# Designing a nanobody against RteC

A single glutamate stands out among the leucines and isoleucines of a helical surface on the RteC protein from Prevotellaceae. Two aspartates and a tyrosine add further polar groups to this largely hydrophobic site. Every structure and binding effect described here is computed rather than measured.

Target sequence, possibly one domain of the protein: MTNKRKLKKAINKICNDLFAECIAYSLYNGKHDNENVDTILASIININSDFVKRISHPEPGMKPKSYYKKILNDFDKSIYEVIDNICNLG

Starting nanobody: QWQLVESGGGLVQAGGSLRLSCTASGFPVNRADIGWYRQTAGNEREWVAFIYMTARTEYADSVKGRFTISRDNAKNTVYLQMNSLKPEDTAVYYCAAKGLWQEEPSWGQGTPVTVSS

Predicted structure:
Amino acid sequence: MTNKRKLKKAINKICNDLFAECIAYSLYNGKHDNENVDTILASIININSDFVKRISHPEPGMKPKSYYKKILNDFDKSIYEVIDNICNLG
Amino acid sequence: QWQLVESGGGLVQAGGSLRLSCTASGFPVNRADIGWYRQTAGNEREWVAFIYMTARTEYADSVKGRFTISRDNAKNTVYLQMNSLKPEDTAVYYCAAKGLWQEEPSWGQGTPVTVSS
């Protein structure tokens, strides 16, 4: 995972899939708690934007291997939190 | 190393029930999308049921209402409860897991199920 373009594409796909999952979950279950759904959707958009930006503008004082390892770990944590929040909608 | 081990297969009469288990090691089951697939001799592998990281489930039309997929995070195991079994359910059943970054699933070894009439 050393190609910036490939990494951004993977991040975009993961976030887009979760966005669609959240919408489908909300529509399928007929829930009227639009504030929780809107909050989760907004966080997905913010996560997507933030991590694409981090890949585009690497931290100058960090070695590349350490920098991308940190980005991927932070992304994983953020995504698993979103997944848990979607799970809690039901 | 991600590993999946299926168990619970065997011989059962039509109309009977079996519960298959897929025990994972090397990763938590709630951090992968996990599915059950089945294959008969000389045929392509057929999707049966799926449980997403979000706990949402999906089923093939041929098993809806008869099969239930579930997940036990404490035992790190995904189950397939198969009720009202038919001879056409006879197959080798495989579980497969796909993590957040994986392009290809990780597969178990399979567990054979035979449904006699």

Numbering runs sequentially along each chain and follows no antibody scheme. In the starting binder, R31 of the CDR1 loop lies against target Y80. In CDR2, M53 meets target I83, T54 touches target I86 and hydrogen-bonds to the glutamate, E21, and R56 forms a salt bridge with E21. In CDR3, L100 rests on target I14 and I79, while W101 sits among target L7, A10, I11, I14, L72 and F75 and hydrogen-bonds to D76.

Each candidate is made from, and compared with, the best design so far, called the working design.

## Candidate 1: I34T/Y52H/K98R

What follows from one change in each binding loop?

Prediction: Computed binding stays about level, and the changes are not kept. Binder H52 gains a contact with target E21 that tyrosine lacks, while positions 34 and 98 make no lasting contact before or after. An added contact need not bring a net gain.

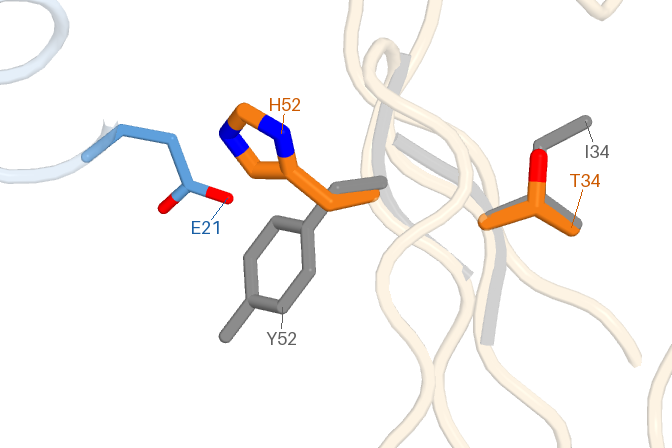
Y52H and I34T with target E21, showing old side chains in gray, new ones in orange and the target's in blue. Throughout, dashed lines are the polar contacts of just the one model drawn; the text follows the consensus of the predictions, so the two can differ.

## Candidate 2: N30P/R31Y/Y52H

How does the same histidine fare alongside proline and tyrosine in CDR1?

Prediction: Predicted affinity increases, and this becomes the working design. Where binder R31 meets only target Y80, Y31 lies against Y80, I83 and D84 and hydrogen-bonds to D84. Its ring and hydroxyl plausibly suit a hydrophobic patch with an acidic edge. Binder P30 also grazes target I83, and H52 meets E21, so no single change can claim the gain.

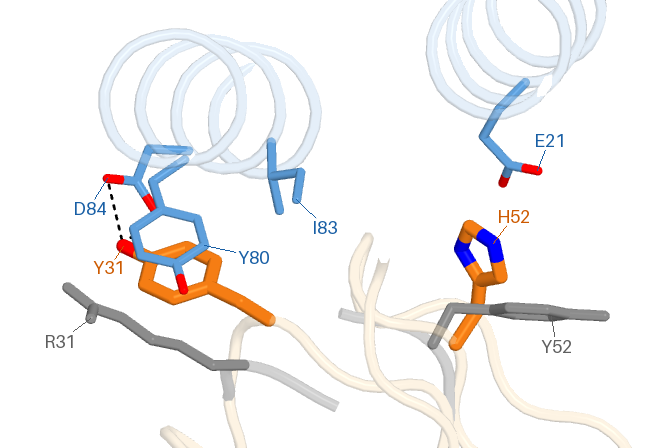
R31Y and Y52H with target E21, Y80, I83 and D84.

## Candidate 3: P28A/Y31R/H52Y

What if positions 31 and 52 revert while CDR1 loses a proline?

Prediction: This candidate is predicted to bind worse and is dropped. Binder R31 keeps target Y80 but loses I83 and the hydrogen bond to D84, and Y52 only brushes E21. Target Y80 also loses its contact with binder L100 and a faint one with P28.

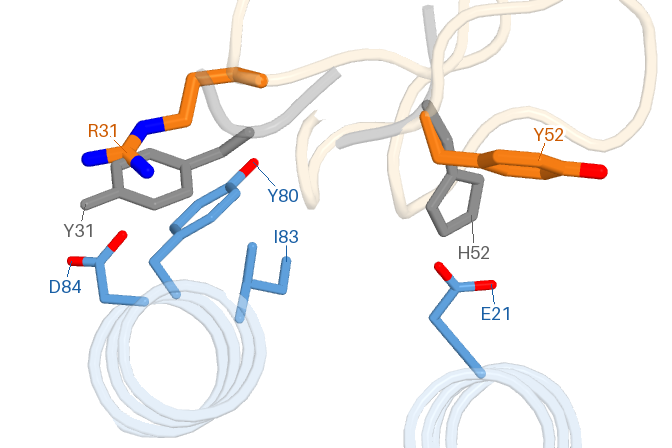
Y31R and H52Y with target E21, Y80, I83 and D84.

## Candidate 4: P30E/H52P/R56F

What comes of an acid in CDR1 and two nonpolar residues in CDR2?

Prediction: Computed binding goes down sharply, and the working design stands. No reliable bound arrangement emerges, so the new contacts are unknown. Phenylalanine cannot replace the salt bridge from binder R56 to target E21, and proline may distort CDR2 where H52 meets that same glutamate.

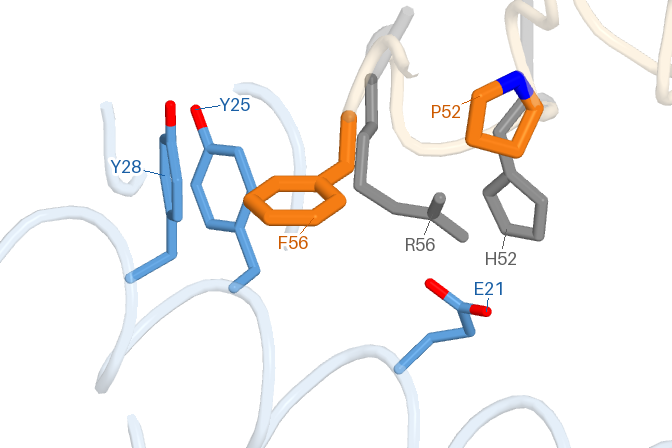
R56F and H52P with target E21, Y25 and Y28.

## Candidate 5: P28A/L100F/W101F

How do two phenylalanines in CDR3 perform, together with alanine in CDR1?

Prediction: The combination is computed to be strongly unfavorable and is discarded. The binder's placement is uncertain. Phenylalanine is smaller than binder W101 and lacks the ring NH that bonds to target D76, a possible cause that cannot be separated from the other two changes.

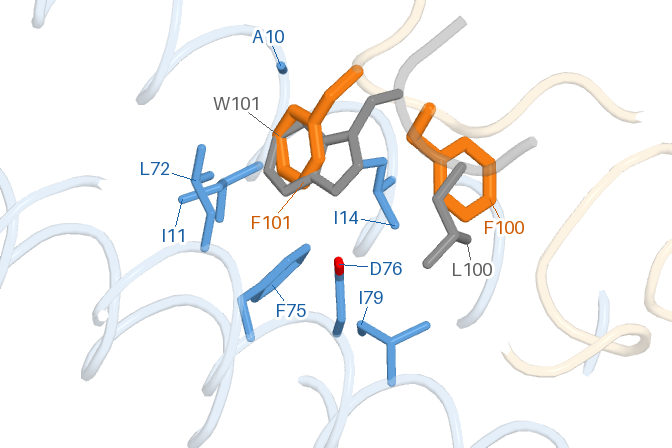
W101F and L100F with target A10, I11, I14, L72, F75, D76 and I79.

## Candidate 6: Y31R/H52Q/T54R

What do two arginines and a glutamine do near the target's acids?

Prediction: Predicted affinity decreases steeply, so none is kept. With no trustworthy complex, the reasons are inferred: the binder gives up the Y31 ring, and arginine may be too long for the spot where T54 meets target E21 and I86. Opposite charges alone do not ensure a fit.

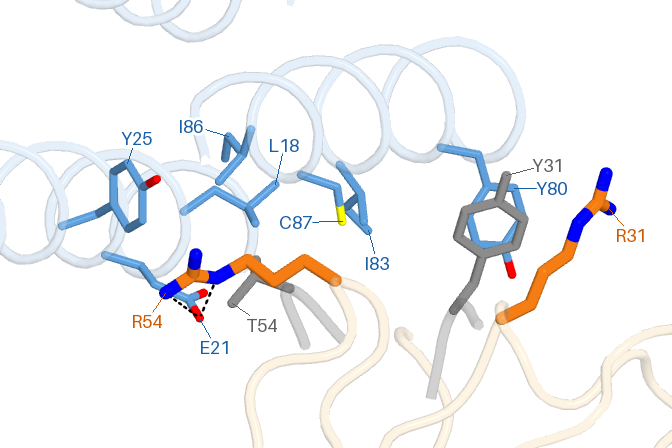
T54R and Y31R with target L18, E21, Y25, Y80, I83, I86 and C87.

## Candidate 7: I34T/K98R/L100F

What happens when phenylalanine sits beside W101, with two earlier changes repeated?

Prediction: The modelled interface improves, and all three changes enter the working design. Binder F100 keeps leucine's contacts with target I14, I79 and Y80 and adds D76 and I83. Binder T34 and R98 still have no stable partner on the target. Broader coverage by the ring is a reasonable explanation, though L100F is not tested alone.

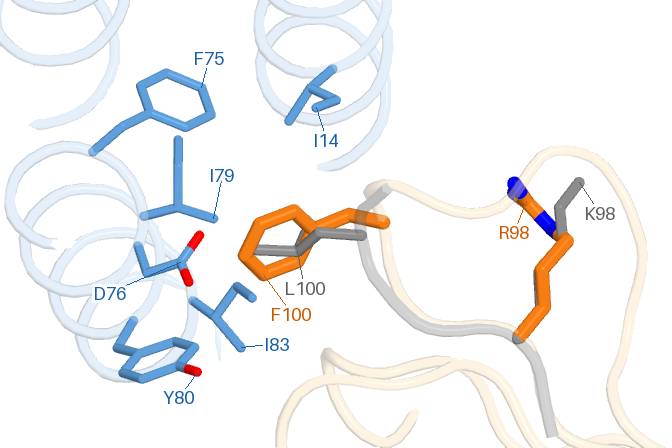
L100F and K98R with target I14, F75, D76, I79, Y80 and I83.

## Candidate 8: Y31R/F100L

What if positions 31 and 100 both return to their starting residues?

Prediction: The pair is predicted to bind much worse and is set aside. Binder R31 reaches only target Y80, and L100 only I14 and I79. Both positions let go of target I83, and the hydrogen bond to D84 disappears, suggesting that the two rings together supply important packing.

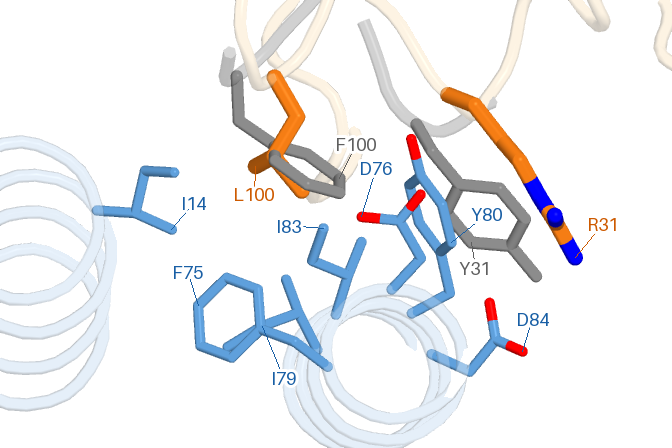
F100L and Y31R with target I14, F75, D76, I79, Y80, I83 and D84.

## Candidate 9: P30N/Y31R

And if the reversions are confined to CDR1?

Prediction: Computed binding again goes far down, leaving the working design unchanged. Binder N30 only skims target I83 and D84, while R31 loses tyrosine's hold on both. The unchanged binder F100 also loses target I83, which hints that CDR1 helps seat CDR3.

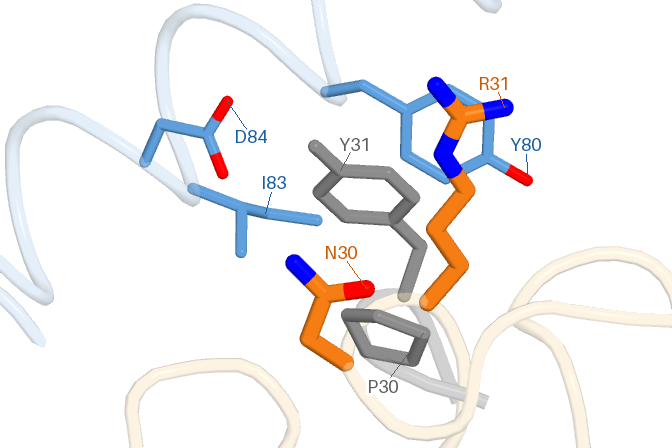
Y31R and P30N with target Y80, I83 and D84.

## Candidate 10: T54F/F100Y

How does the site respond to a new ring in CDR2 and a hydroxyl in CDR3?

Prediction: The modelled interface deteriorates severely, and neither change survives. The binder cannot be placed with confidence. Its F54 lacks the hydroxyl that bonds to target E21, and Y100 may push a polar group against the target's isoleucines. Either could be responsible.

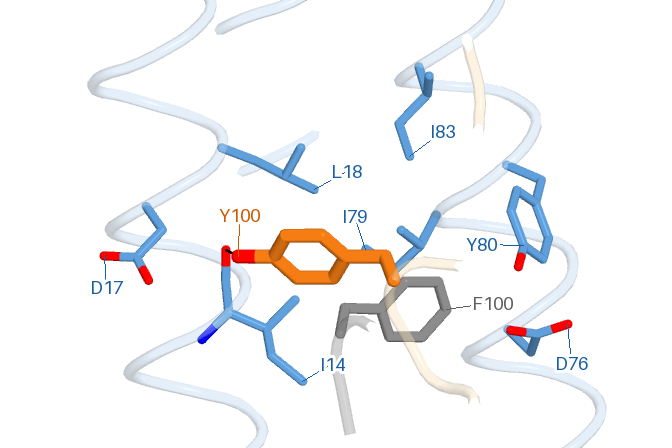
F100Y with target I14, D17, L18, D76, I79, Y80 and I83.

## Candidate 11: Y31R/W101Y/Q102A

What results from tyrosine at 101, with alanine next door and arginine at 31?

Prediction: A large decrease in predicted affinity rules this candidate out. Its geometry is unresolved, but tyrosine may fill the hydrophobic pocket around binder W101 less completely. Binder Q102 has no persistent contact to lose, whereas the loss of Y31 offers a competing explanation.

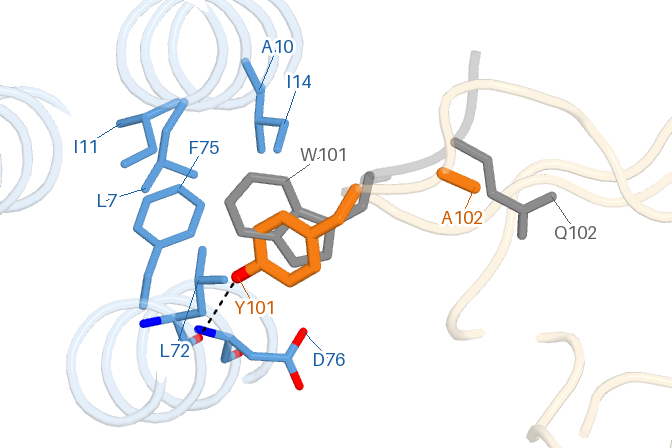
W101Y and Q102A with target L7, A10, I11, I14, L72, F75 and D76.

## Candidate 12: F100L/W101T

What is the effect of smaller side chains at both aromatic positions of CDR3?

Prediction: These changes are computed to be highly unfavorable and are not adopted. No dependable structure results. Leucine and threonine probably leave bare much of the surface that the rings cover, around target I14, F75 and I79.

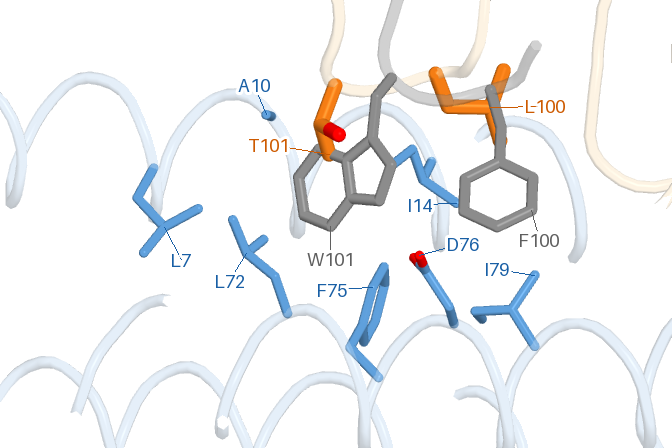
W101T and F100L with target L7, A10, I14, L72, F75, D76 and I79.

## Candidate 13: Y31R/H52Y/F100L

How does one reversion in each loop play out?

Prediction: Computed binding goes down a long way, and the working design holds. Binder R31 loses target I83 and D84, Y52 has no regular contact with E21, and L100 retains only I14 and I79. The interface thins at all three loops.

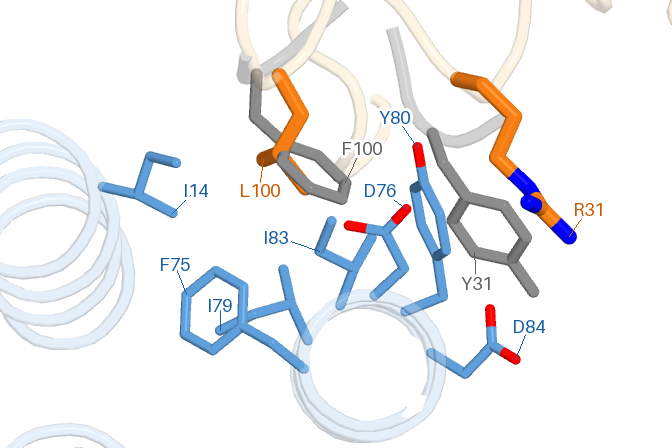
F100L and Y31R with target I14, F75, D76, I79, Y80, I83 and D84.

## Candidate 14: H52Y/F100L/W101T

What if the smaller CDR3 pair comes with tyrosine in CDR2?

Prediction: This version is predicted to bind far worse and is left behind. Its contacts cannot be established. Binder position 52 lies near target E21, so a larger ring there seems unlikely to replace the hydrophobic packing of binder F100 and W101.

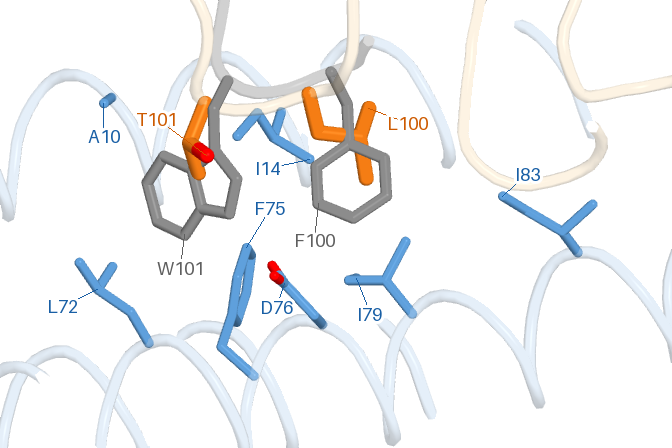
W101T and F100L with target A10, I14, L72, F75, D76, I79 and I83.

## Candidate 15: Y31E/R56K

How do glutamate in CDR1 and lysine in CDR2 compare with the residues they replace?

Prediction: Predicted affinity decreases greatly, and both are rejected. No clear binding mode appears. Binder E31 could repel target D84, which accepts a hydrogen bond from tyrosine. Binder K56 keeps its positive charge but may not match arginine's geometry at target E21.

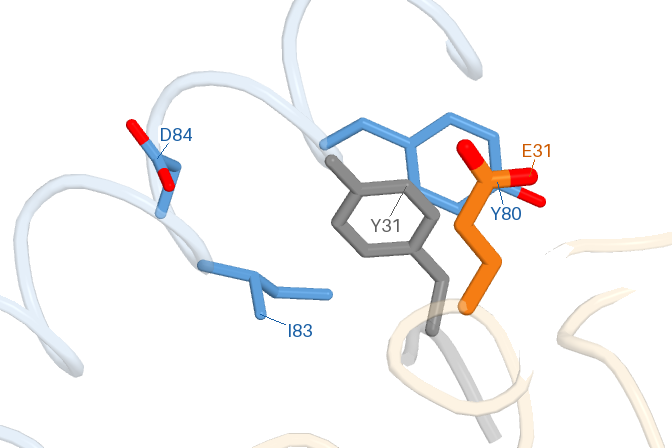
Y31E with target Y80, I83 and D84.

## Candidate 16: V29L/T57I

What do larger aliphatic side chains in CDR1 and CDR2 bring?

Prediction: Computed binding goes up, making this the working design. Neither binder position touches the target consistently, before or after, so contacts do not explain the gain. Better support for the loops is one untested possibility.

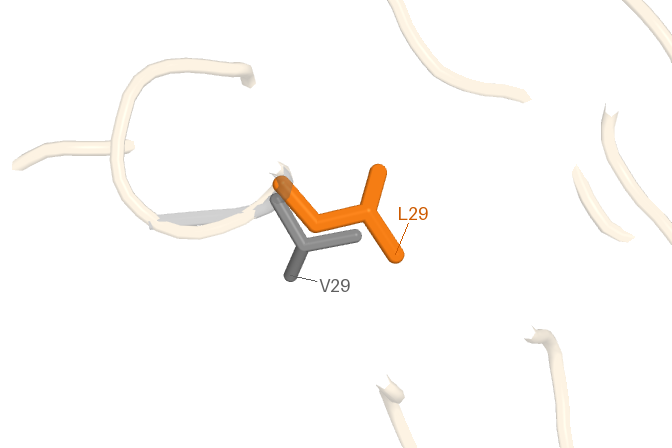
V29L, with no target residue close enough to be drawn.

## Candidate 17: Y31R/H52Y/F100L

How does the triple reversion behave with L29 and I57 in place?

Prediction: The modelled interface deteriorates heavily, and the reversions are not kept. Binder L100 holds target Y80 this time, along with I14 and I79, but loses D76 and I83. Binder R31 again gives up target I83 and D84, and Y52 loses E21.

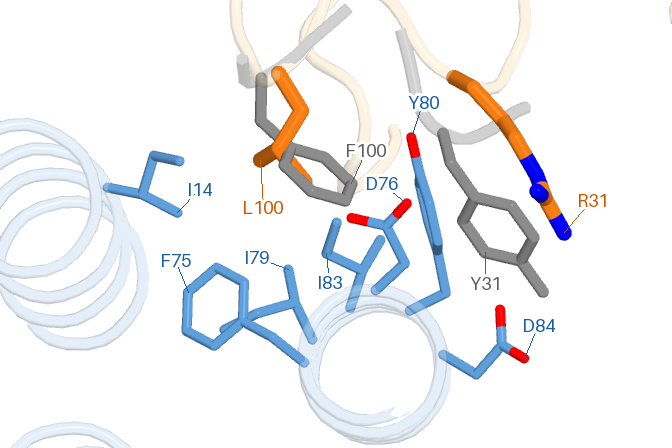
F100L and Y31R with target I14, F75, D76, I79, Y80, I83 and D84.

## The final design: V29L/N30P/R31Y/I34T/Y52H/T57I/K98R/L100F

Candidate 16 is the best overall, and it carries forward the changes of candidates 2 and 7. It is predicted to bind far better than the starting nanobody, with a confidently modelled interface.

Final sequence: QWQLVESGGGLVQAGGSLRLSCTASGFPLPYADTGWYRQTAGNEREWVAFIHMTARIEYADSVKGRFTISRDNAKNTVYLQMNSLKPEDTAVYYCAARGFWQEEPSWGQGTPVTVSS

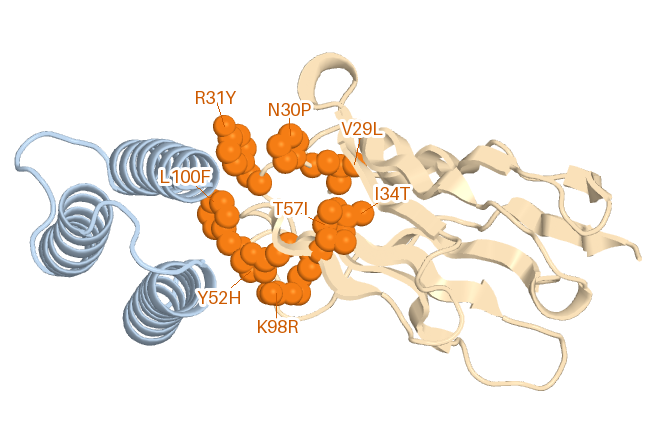
The final complex, with the target in pale blue, the binder in pale orange and side chains that differ from the start as orange spheres.

## What this target wants from a binder

The predictions favor three aromatic binder residues: tryptophan at 101 to fill the hydrophobic pocket and bond to target D76, phenylalanine at 100 to span target I14, I79, Y80 and I83, and tyrosine at 31 to cover target Y80 and I83 while bonding to D84. Binder M53 adds nonpolar contact with I83. Around target E21, they favor histidine at 52, a small hydrogen-bonding threonine at 54 and a salt-bridging arginine at 56. Leucine at 29 and isoleucine at 57 are favored as a pair, without steady target contact.

Because every candidate combines changes, these individual preferences remain inferences. The predictions argue against charged residues at 31, smaller ones at 101, leucine or tyrosine in place of F100, bulk at 54, and disturbing the binder's other partners for target E21.